# A nanobody against a polar patch of Peptidase M23

This site on Peptidase M23 from Bacteroidota is built largely from loops and strands rich in charged and polar side chains. Water already satisfies such groups, so a binder must replace the hydrogen bonds it displaces while finding what nonpolar surface it can. All the structures and binding outcomes here come from computation, not measurement.

Target sequence: MKNITPIIISVALTLLLHSPLQAQETKIGDQFIIGTPIHHSYTHIRFPQKNFIIKRGGIADMKQVSGLAVIVEDISYDRNGNTLLRLIRKDHGKFFRSYTHVTAVMEKAIKNGELKRI

Starting nanobody: EVQLVESGGGLVQPGGSLRLSCAASGRTFSEYTMGWFRQAPGQEREFVALIRSSDGSTDYSDSAKGRFTISRDNAKNTVYLQMNSLKPEDTGVYFCAALRAGLTSNNYWGQGTQVTVSS

The predicted pose of the binder on its target:
Amino acid sequence: MKNITPIIISVALTLLLHSPLQAQETKIGDQFIIGTPIHHSYTHIRFPQKNFIIKRGGIADMKQVSGLAVIVEDISYDRNGNTLLRLIRKDHGKFFRSYTHVTAVMEKAIKNGELKRI
Amino acid sequence: EVQLVESGGGLVQPGGSLRLSCAASGRTFSEYTMGWFRQAPGQEREFVALIRSSDGSTDYSDSAKGRFTISRDNAKNTVYLQMNSLKPEDTGVYFCAALRAGLTSNNYWGQGTQVTVSS
Repeated sequence: MKNITPIIISVALTLLLHSPLQAQETKIGDQFIIGTPIHHSYTHIRFPQKNFIIKRGGIADMKQVSGLAVIVEDISYDRNGNTLLRLIRKDHGKFFRSYTHVTAVMEKAIKNGELKRI
Repeated sequence: EVQLVESGGGLVQPGGSLRLSCAASGRTFSEYTMGWFRQAPGQEREFVALIRSSDGSTDYSDSAKGRFTISRDNAKNTVYLQMNSLKPEDTGVYFCAALRAGLTSNNYWGQGTQVTVSS
């Protein structure tokens, strides 16, 4: 297990610099906001299927996830080199009352507006 | 753009070692996370190892941990994969990849080098 230093981006420090967008490698502890998907459904964040959400007593309304802050708990990589993120809620809550994490294909989720880096 | 050329593949007996190299040319090598992927016949390409540009930290697949070591030499624009304790299931084409750190995924891939592990 390697030591991962979380990257904390302070709004106050970046306001004065307003740096150009720089390539940043994603690490455990990085934060995102779940956005509003372009096509009215999430295609690059894997939420539980609606029937399973309802079976476990949740409300299968995807609008409840838009705007949630999430933290990278784990990282892996797919066959094309895309970053696969295991995401937990920053508030330590559960998605749809019963799920502690979701997974995302980071690069595609960002491009599609489903994730926004903080 | 970045061009990647792998070398060092070959035929080796089980338990043997190989050292793969990937020479990069073009844009600044030091800005890319570099990785190795492999593909056996009839299988999907799979992740093996990567080494980050920012701090040199590494990730390995479960099958590679403890046997393979990735390293990079930014002065030579080269990434290496030291493969020890090779097994027949390590047989495949090994691809070097330059992975973009950031918001966009414009990855570059080499043509691959064949590794064959058999008696």

Numbering runs sequentially along each chain rather than by an antibody scheme. Target residues are labelled as such, and all others belong to the nanobody. Each trial is compared with the parent sequence, the leading design at that point.

## CDR2 and the far end of CDR3

Trial 1 pairs p.Leu103His with p.Asn107Gln, and computed binding goes down. In the parent's CDR3, Leu103 rests against target Ile110 and Asn107 hydrogen-bonds to the backbone of target Asn80. The variant cannot be placed reliably, so its contacts are unknown. A more polar ring at 103 or a longer amide at 107 may disturb those contacts.

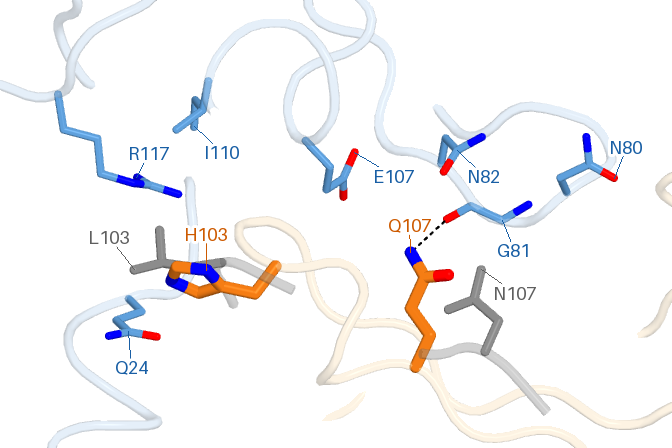
The swaps p.Leu103His and p.Asn107Gln near target Asn80 and Ile110, with old side chains gray, new ones orange and target residues blue. In every panel, a dashed line is a polar contact in that particular model; only those that persist from model to model count as bonds in the text.

Trial 2 makes p.Ser54His and p.Ser57Trp in CDR2, which are expected to hurt. Ser54 hydrogen-bonds to target Glu25 through both backbone and hydroxyl, while Ser57 has no lasting partner. No dependable pose emerges, perhaps because the rings crowd a loop that approaches the carboxylate closely.

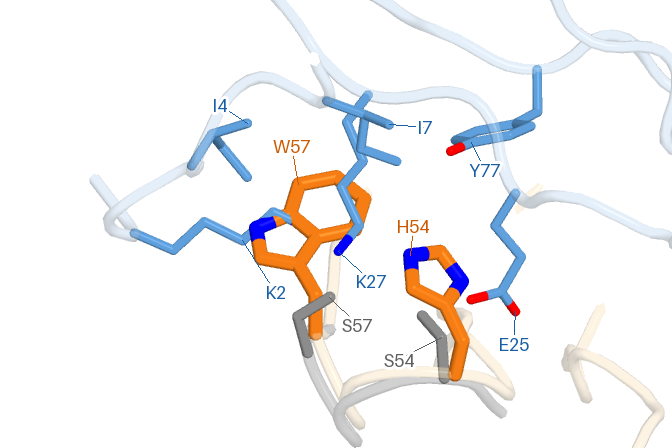
The swaps p.Ser54His and p.Ser57Trp, overlaid on the parent's pose near target Glu25 and Lys27.

With p.Arg52Ser and p.Leu103Met, trial 3 lowers computed binding. Arg52 lies along target Glu25 and hydrogen-bonds to target Tyr77. Serine lacks that reach and charge, and methionine is a more flexible partner for target Ile110 than leucine. Either could explain why the pose becomes uncertain.

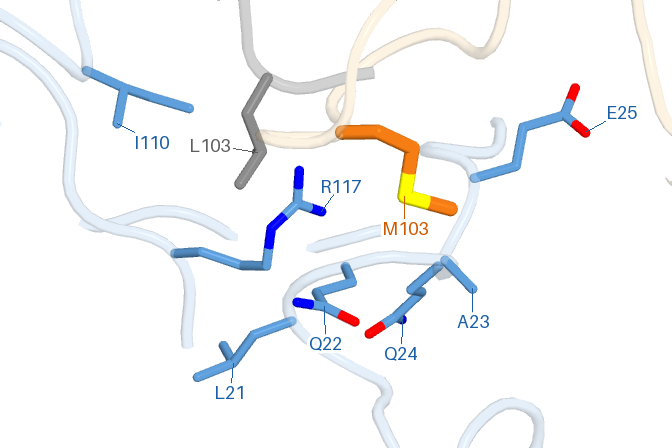
The swap p.Leu103Met near target Leu21 and Ile110.

Trial 4 combines p.Ser57Met and p.Asp59Glu, and computed binding falls. Asp59 both touches and hydrogen-bonds to target Tyr77. Glutamate keeps the charge but may overshoot, though the unresolved pose leaves methionine a possible cause too.

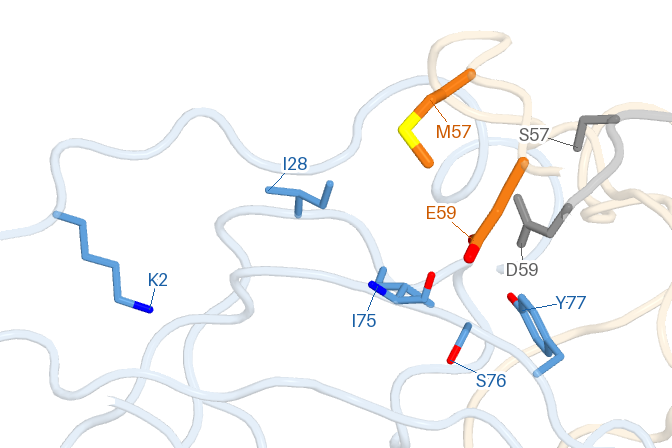
The swaps p.Ser57Met and p.Asp59Glu near target Ile75 and Tyr77.

The swaps of trial 5, p.Asp55Asn and p.Leu103Asn, are expected to hurt. Asp55 sits near the like charge of target Glu25 but forms a salt bridge with target Lys27. Neutralizing it would remove attraction along with repulsion, and Asn103 offers target Ile110 little nonpolar surface. The variant has no clear placement.

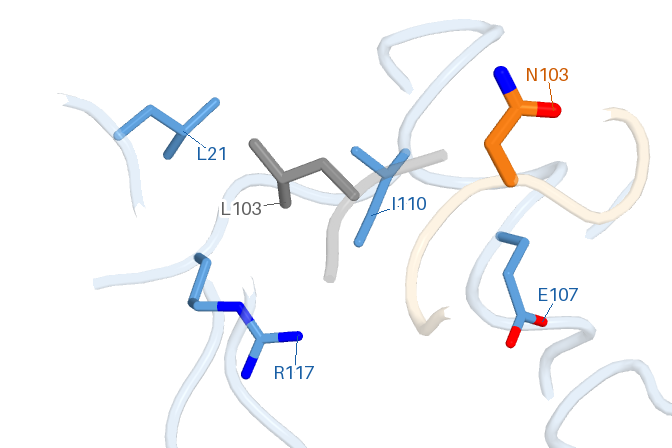
The swap p.Leu103Asn, overlaid on the parent's pose near target Ile110.

In trial 6, p.Arg52Gln and p.Ser105His send computed binding down. Ser105 has no stable contact to lose, whereas glutamine at 52 removes a positive charge beside target Glu25. That makes 52 the likelier cause, but there is no trustworthy pose to confirm it.

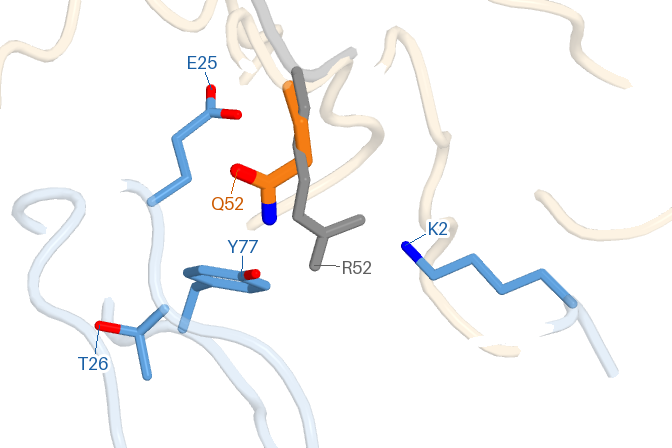
The swap p.Arg52Gln, overlaid on the parent's pose near target Glu25 and Tyr77.

## CDR1 and the body of CDR3

Trial 7 introduces p.Thr33Lys and p.Ala101Pro, and computed binding goes up sharply. In CDR1, Thr33 hydrogen-bonds to target Glu25, whereas Lys33 only brushes target Glu25, Tyr77 and Thr83. Ala101 grazes target Gln24, but Pro101 settles against target Ala23 and Glu25, and Leu99 gains contact with target Gly81. Proline may stiffen CDR3, and lysine may complement the nearby acid, though their contributions cannot be separated. Both enter the parent sequence.

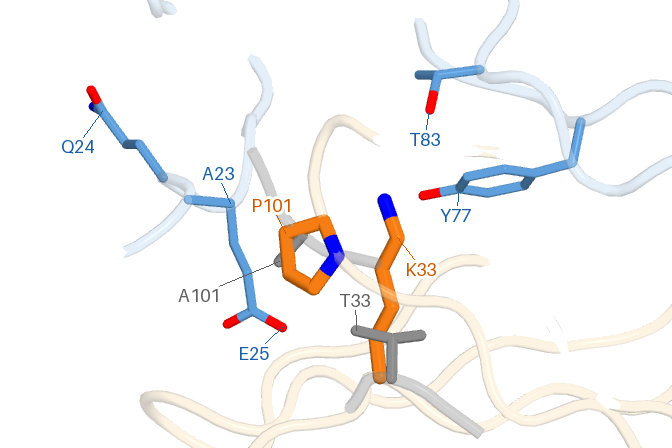
The swaps p.Thr33Lys and p.Ala101Pro near target Ala23, Glu25, Tyr77 and Thr83.

Trial 8, with p.Pro101Gly and p.Gly102Tyr, leaves computed binding about level. Gly101 gives up proline's contacts and merely skims target Met106 and Glu107. Position 102 goes from slight contact with target Ala23 and Glu107 to resting on target Gln24. One contact may compensate for the other, so proline does not appear indispensable. The parent stays.

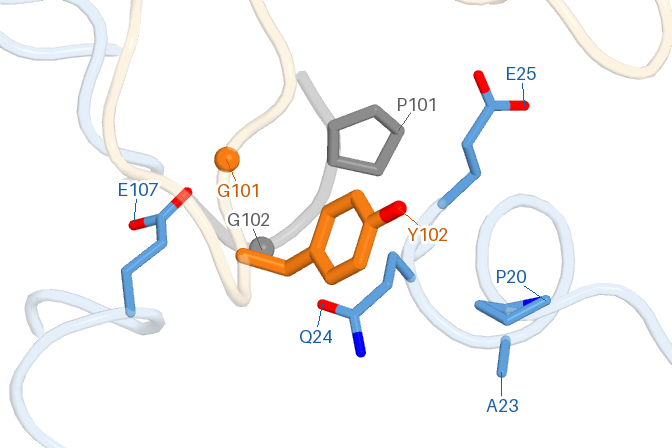
The swaps p.Pro101Gly and p.Gly102Tyr near target Ala23, Gln24 and Glu25.

Trial 9 repeats p.Leu103His and p.Asn107Gln, and computed binding holds steady. In this parent, Leu103 only grazes target Glu107, as does histidine. Gln107 loses the backbone hydrogen bond to target Asn80 and stays loosely beside target Asn80 and Gly81. The pair is not kept, but the contrast with trial 1 shows that a swap's predicted cost depends on its background.

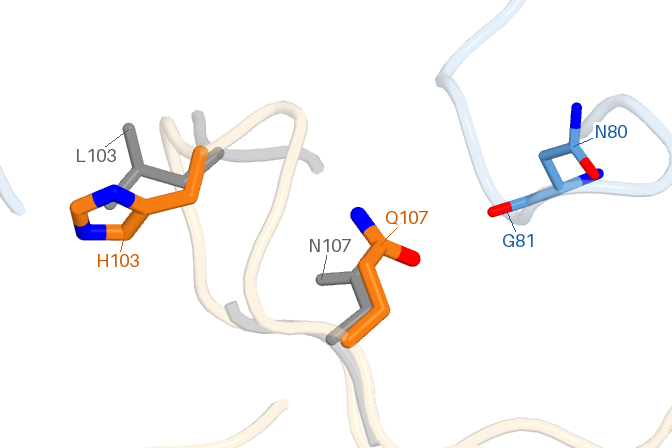
The swaps p.Leu103His and p.Asn107Gln, with target Asn80 and Gly81.

In trial 10, p.Leu99Ile and p.Ser105Thr are expected to make little difference. Isoleucine touches target Gly81 more lightly than leucine, and position 105 still has no regular partner. These conservative swaps seem tolerated, and neither is adopted.

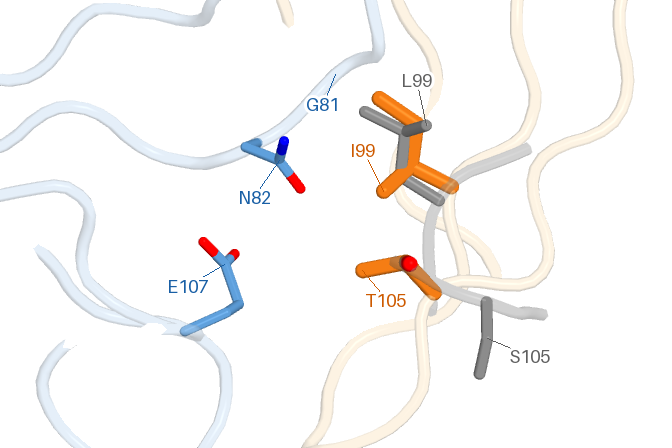
The swaps p.Leu99Ile and p.Ser105Thr near target Gly81 and Asn82.

## CDR2 and the target's Glu25 and Asn80 loops

Computed binding drops steeply in trial 11, which makes p.Arg52Lys and p.Ser54Gly. In this parent, Arg52 lies against target Glu25 and Lys27 and hydrogen-bonds to the backbone of target Thr26. Lysine keeps the charge without the flat guanidinium group, and glycine removes a hydroxyl that bonds to target Glu25. No reliable pose remains.

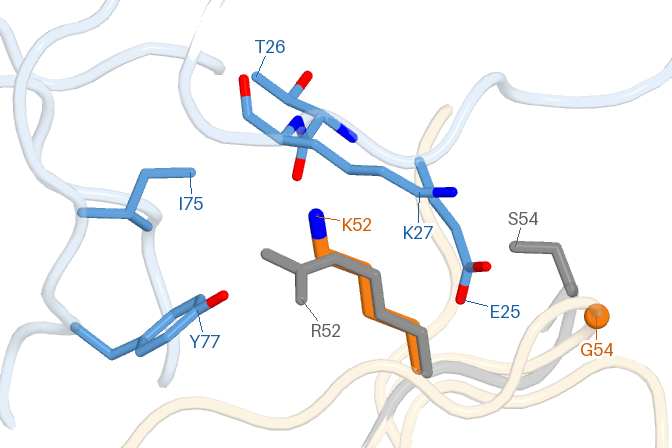
The swaps p.Arg52Lys and p.Ser54Gly, overlaid on the parent's pose near target Glu25, Thr26 and Lys27.

Trial 12 couples p.Ser54Gly with p.Ser57Thr and is expected to hurt. Gly54 loses serine's hydrogen bonds to target Glu25, while Thr57 skims target Lys27 just as serine does. The contacts therefore point to position 54. The larger fall in trial 11 suggests that replacing Arg52 carries its own cost.

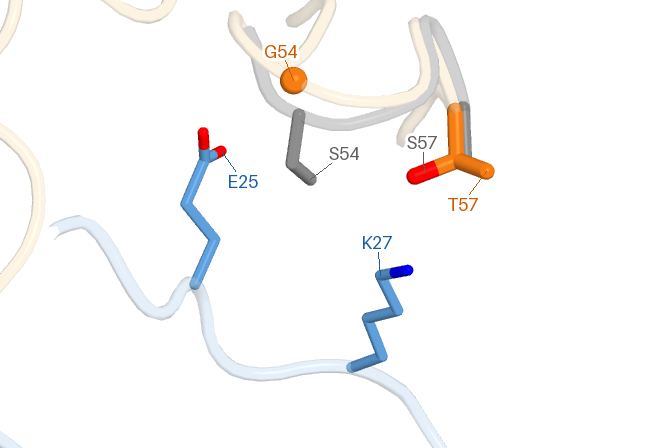
The swaps p.Ser54Gly and p.Ser57Thr beside target Glu25 and Lys27.

With p.Ser57Thr and p.Asn107Tyr in trial 13, computed binding goes far down. The variant's placement is uncertain, but Thr57 changed little about its contact in trial 12. Suspicion falls on tyrosine, whose rigid ring may not fit where Asn107 meets the backbone of target Asn80.

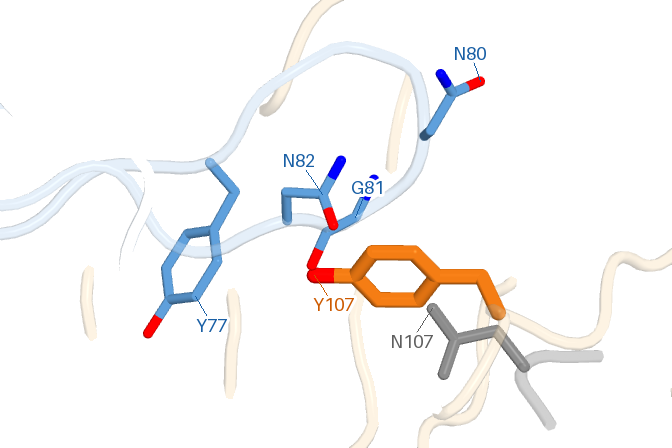
The swap p.Asn107Tyr, overlaid on the parent's pose near target Asn80, Gly81 and Asn82.

## Position 102 and the surrounding loops

Trial 14 brings in p.Gly102Asn and p.Asn107Arg, which are expected to help. Where Gly102 made only glancing contact, asparagine hydrogen-bonds to target Arg117 and the backbones of target Gln22 and Gln24. Arg107 keeps the backbone bond to target Asn80, and also lies against and hydrogen-bonds to target Asn82. Lys33 gains a hydrogen bond to target Thr83. Both new side chains find polar partners, so either may contribute, and both join the parent sequence.

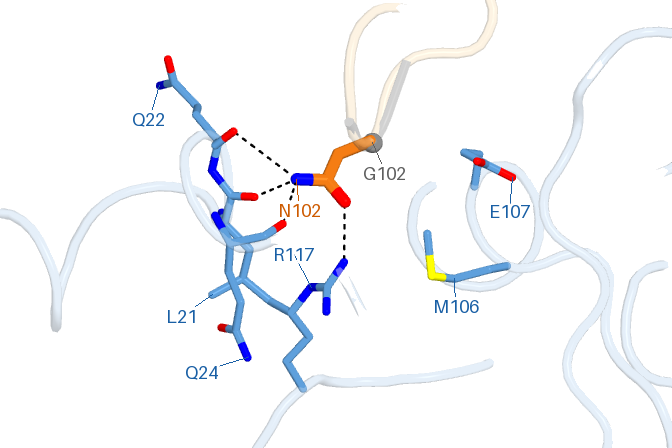
The swap p.Gly102Asn among target Gln22, Gln24 and Arg117.

Trial 15 makes p.Lys33Val and p.Leu99Gln, and computed binding plunges. Valine cannot supply lysine's hydrogen bond to target Thr83, and glutamine puts a polar group where leucine covers target Gly81. Either mismatch could account for the ill-defined pose.

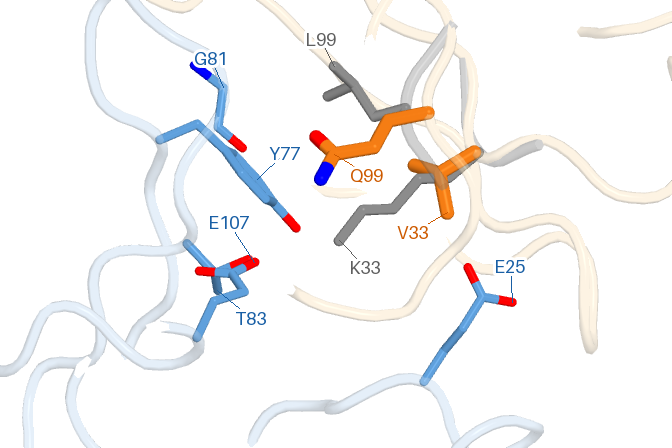
The swaps p.Lys33Val and p.Leu99Gln, overlaid on the parent's pose near target Gly81 and Thr83.

In trial 16, p.Ser53Phe and p.Asn102Leu are expected to hurt badly. Ser53 hydrogen-bonds to target Glu25, and Asn102 to target Arg117 and nearby backbone. The variant has no dependable placement, plausibly because neither nonpolar side chain can satisfy those groups.

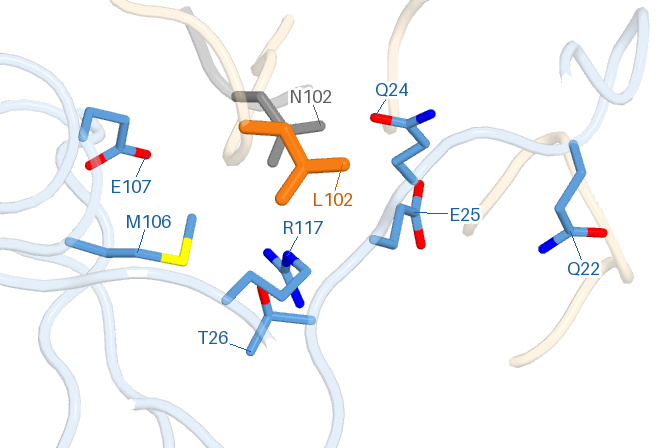
The swap p.Asn102Leu near target Gln22, Gln24 and Arg117.

The pair in trial 17, p.Leu50Tyr and p.Ser57Glu, cuts computed binding heavily. Leu50 sits against target Tyr77, where a larger ring may crowd the interface. Glu57 could in principle pair with target Lys27, which Ser57 brushes, but the pose is too uncertain to tell.

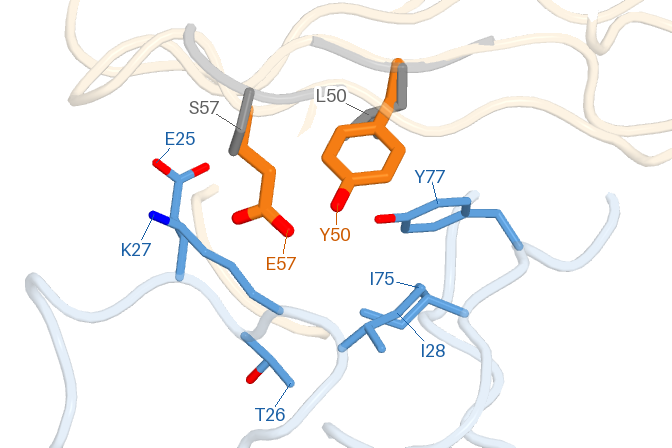
The swaps p.Leu50Tyr and p.Ser57Glu, overlaid on the parent's pose near target Lys27 and Tyr77.

Trial 18 applies p.Arg52Ile and p.Asn102Gln, and computed binding goes down a long way. Isoleucine cannot reproduce arginine's hydrogen bond to target Thr26, and glutamine's extra carbon may misplace the amide at 102. With no settled pose, the cause remains open.

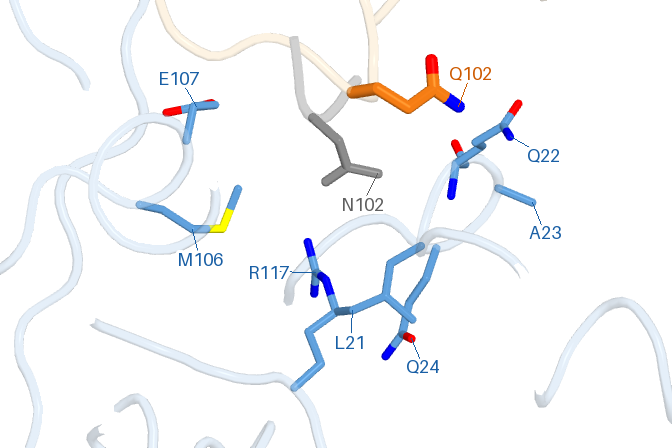
The swap p.Asn102Gln, overlaid on the parent's pose near target Gln22, Gln24 and Arg117.

Under p.Ser57Tyr and p.Asn102Arg in trial 19, computed binding falls steeply. Arginine would replace the amide that bonds to target Arg117 with a like charge, while tyrosine adds bulk near target Lys27. These explanations are tentative, since the variant cannot be positioned reliably.

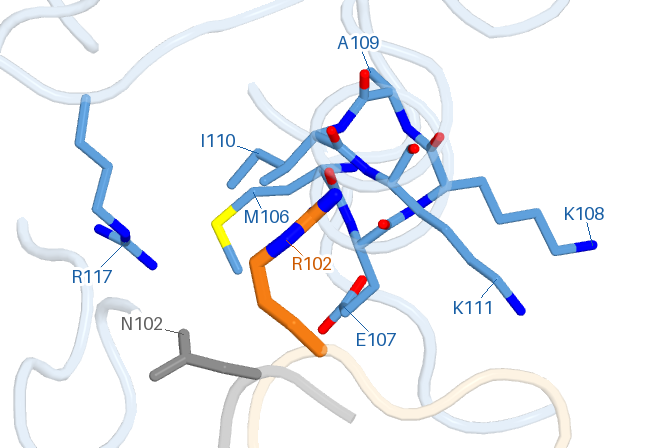
The swap p.Asn102Arg near target Glu107 and Arg117.

## The whole interface

The best design comes from trial 14 and carries p.Thr33Lys, p.Ala101Pro, p.Gly102Asn and p.Asn107Arg. Its computed binding is far above that of the starting nanobody, and its interface is modelled with confidence.

Final sequence: EVQLVESGGGLVQPGGSLRLSCAASGRTFSEYKMGWFRQAPGQEREFVALIRSSDGSTDYSDSAKGRFTISRDNAKNTVYLQMNSLKPEDTGVYFCAALRPNLTSNRYWGQGTQVTVSS

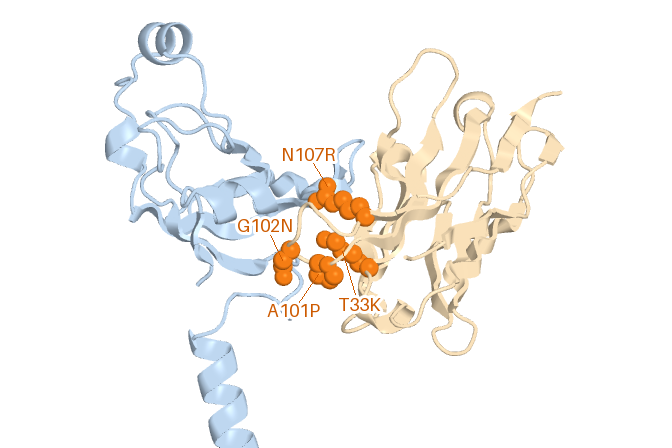
The final complex, with the target pale blue, the nanobody pale orange and side chains that differ from the start as orange spheres.

The predictions favor a close polar fit around target Glu25 and Lys27: arginine at 52, small hydroxyls at 53 and 54, and aspartate at 55. Target Tyr77 is covered by Phe37, Phe47, Leu50 and Asp59, while framework Glu44, Arg45 and Trp109 meet target Arg79 and Asn80.

Elsewhere, the predictions favor lysine at 33 reaching target Thr83, an aliphatic side chain at 99 over target Gly81, and proline at 101 against target Glu25. They also favor a short amide at 102 for target Arg117 and the nearby backbone, and a long, flexible hydrogen-bond donor at 107 for target Asn80 and Asn82.

They argue against replacing Arg52, stripping hydrogen-bonding groups from 53, 54 or 102, and adding bulky rings to CDR2 or position 107. Because every trial changes a pair of residues, these preferences for individual positions remain inferences.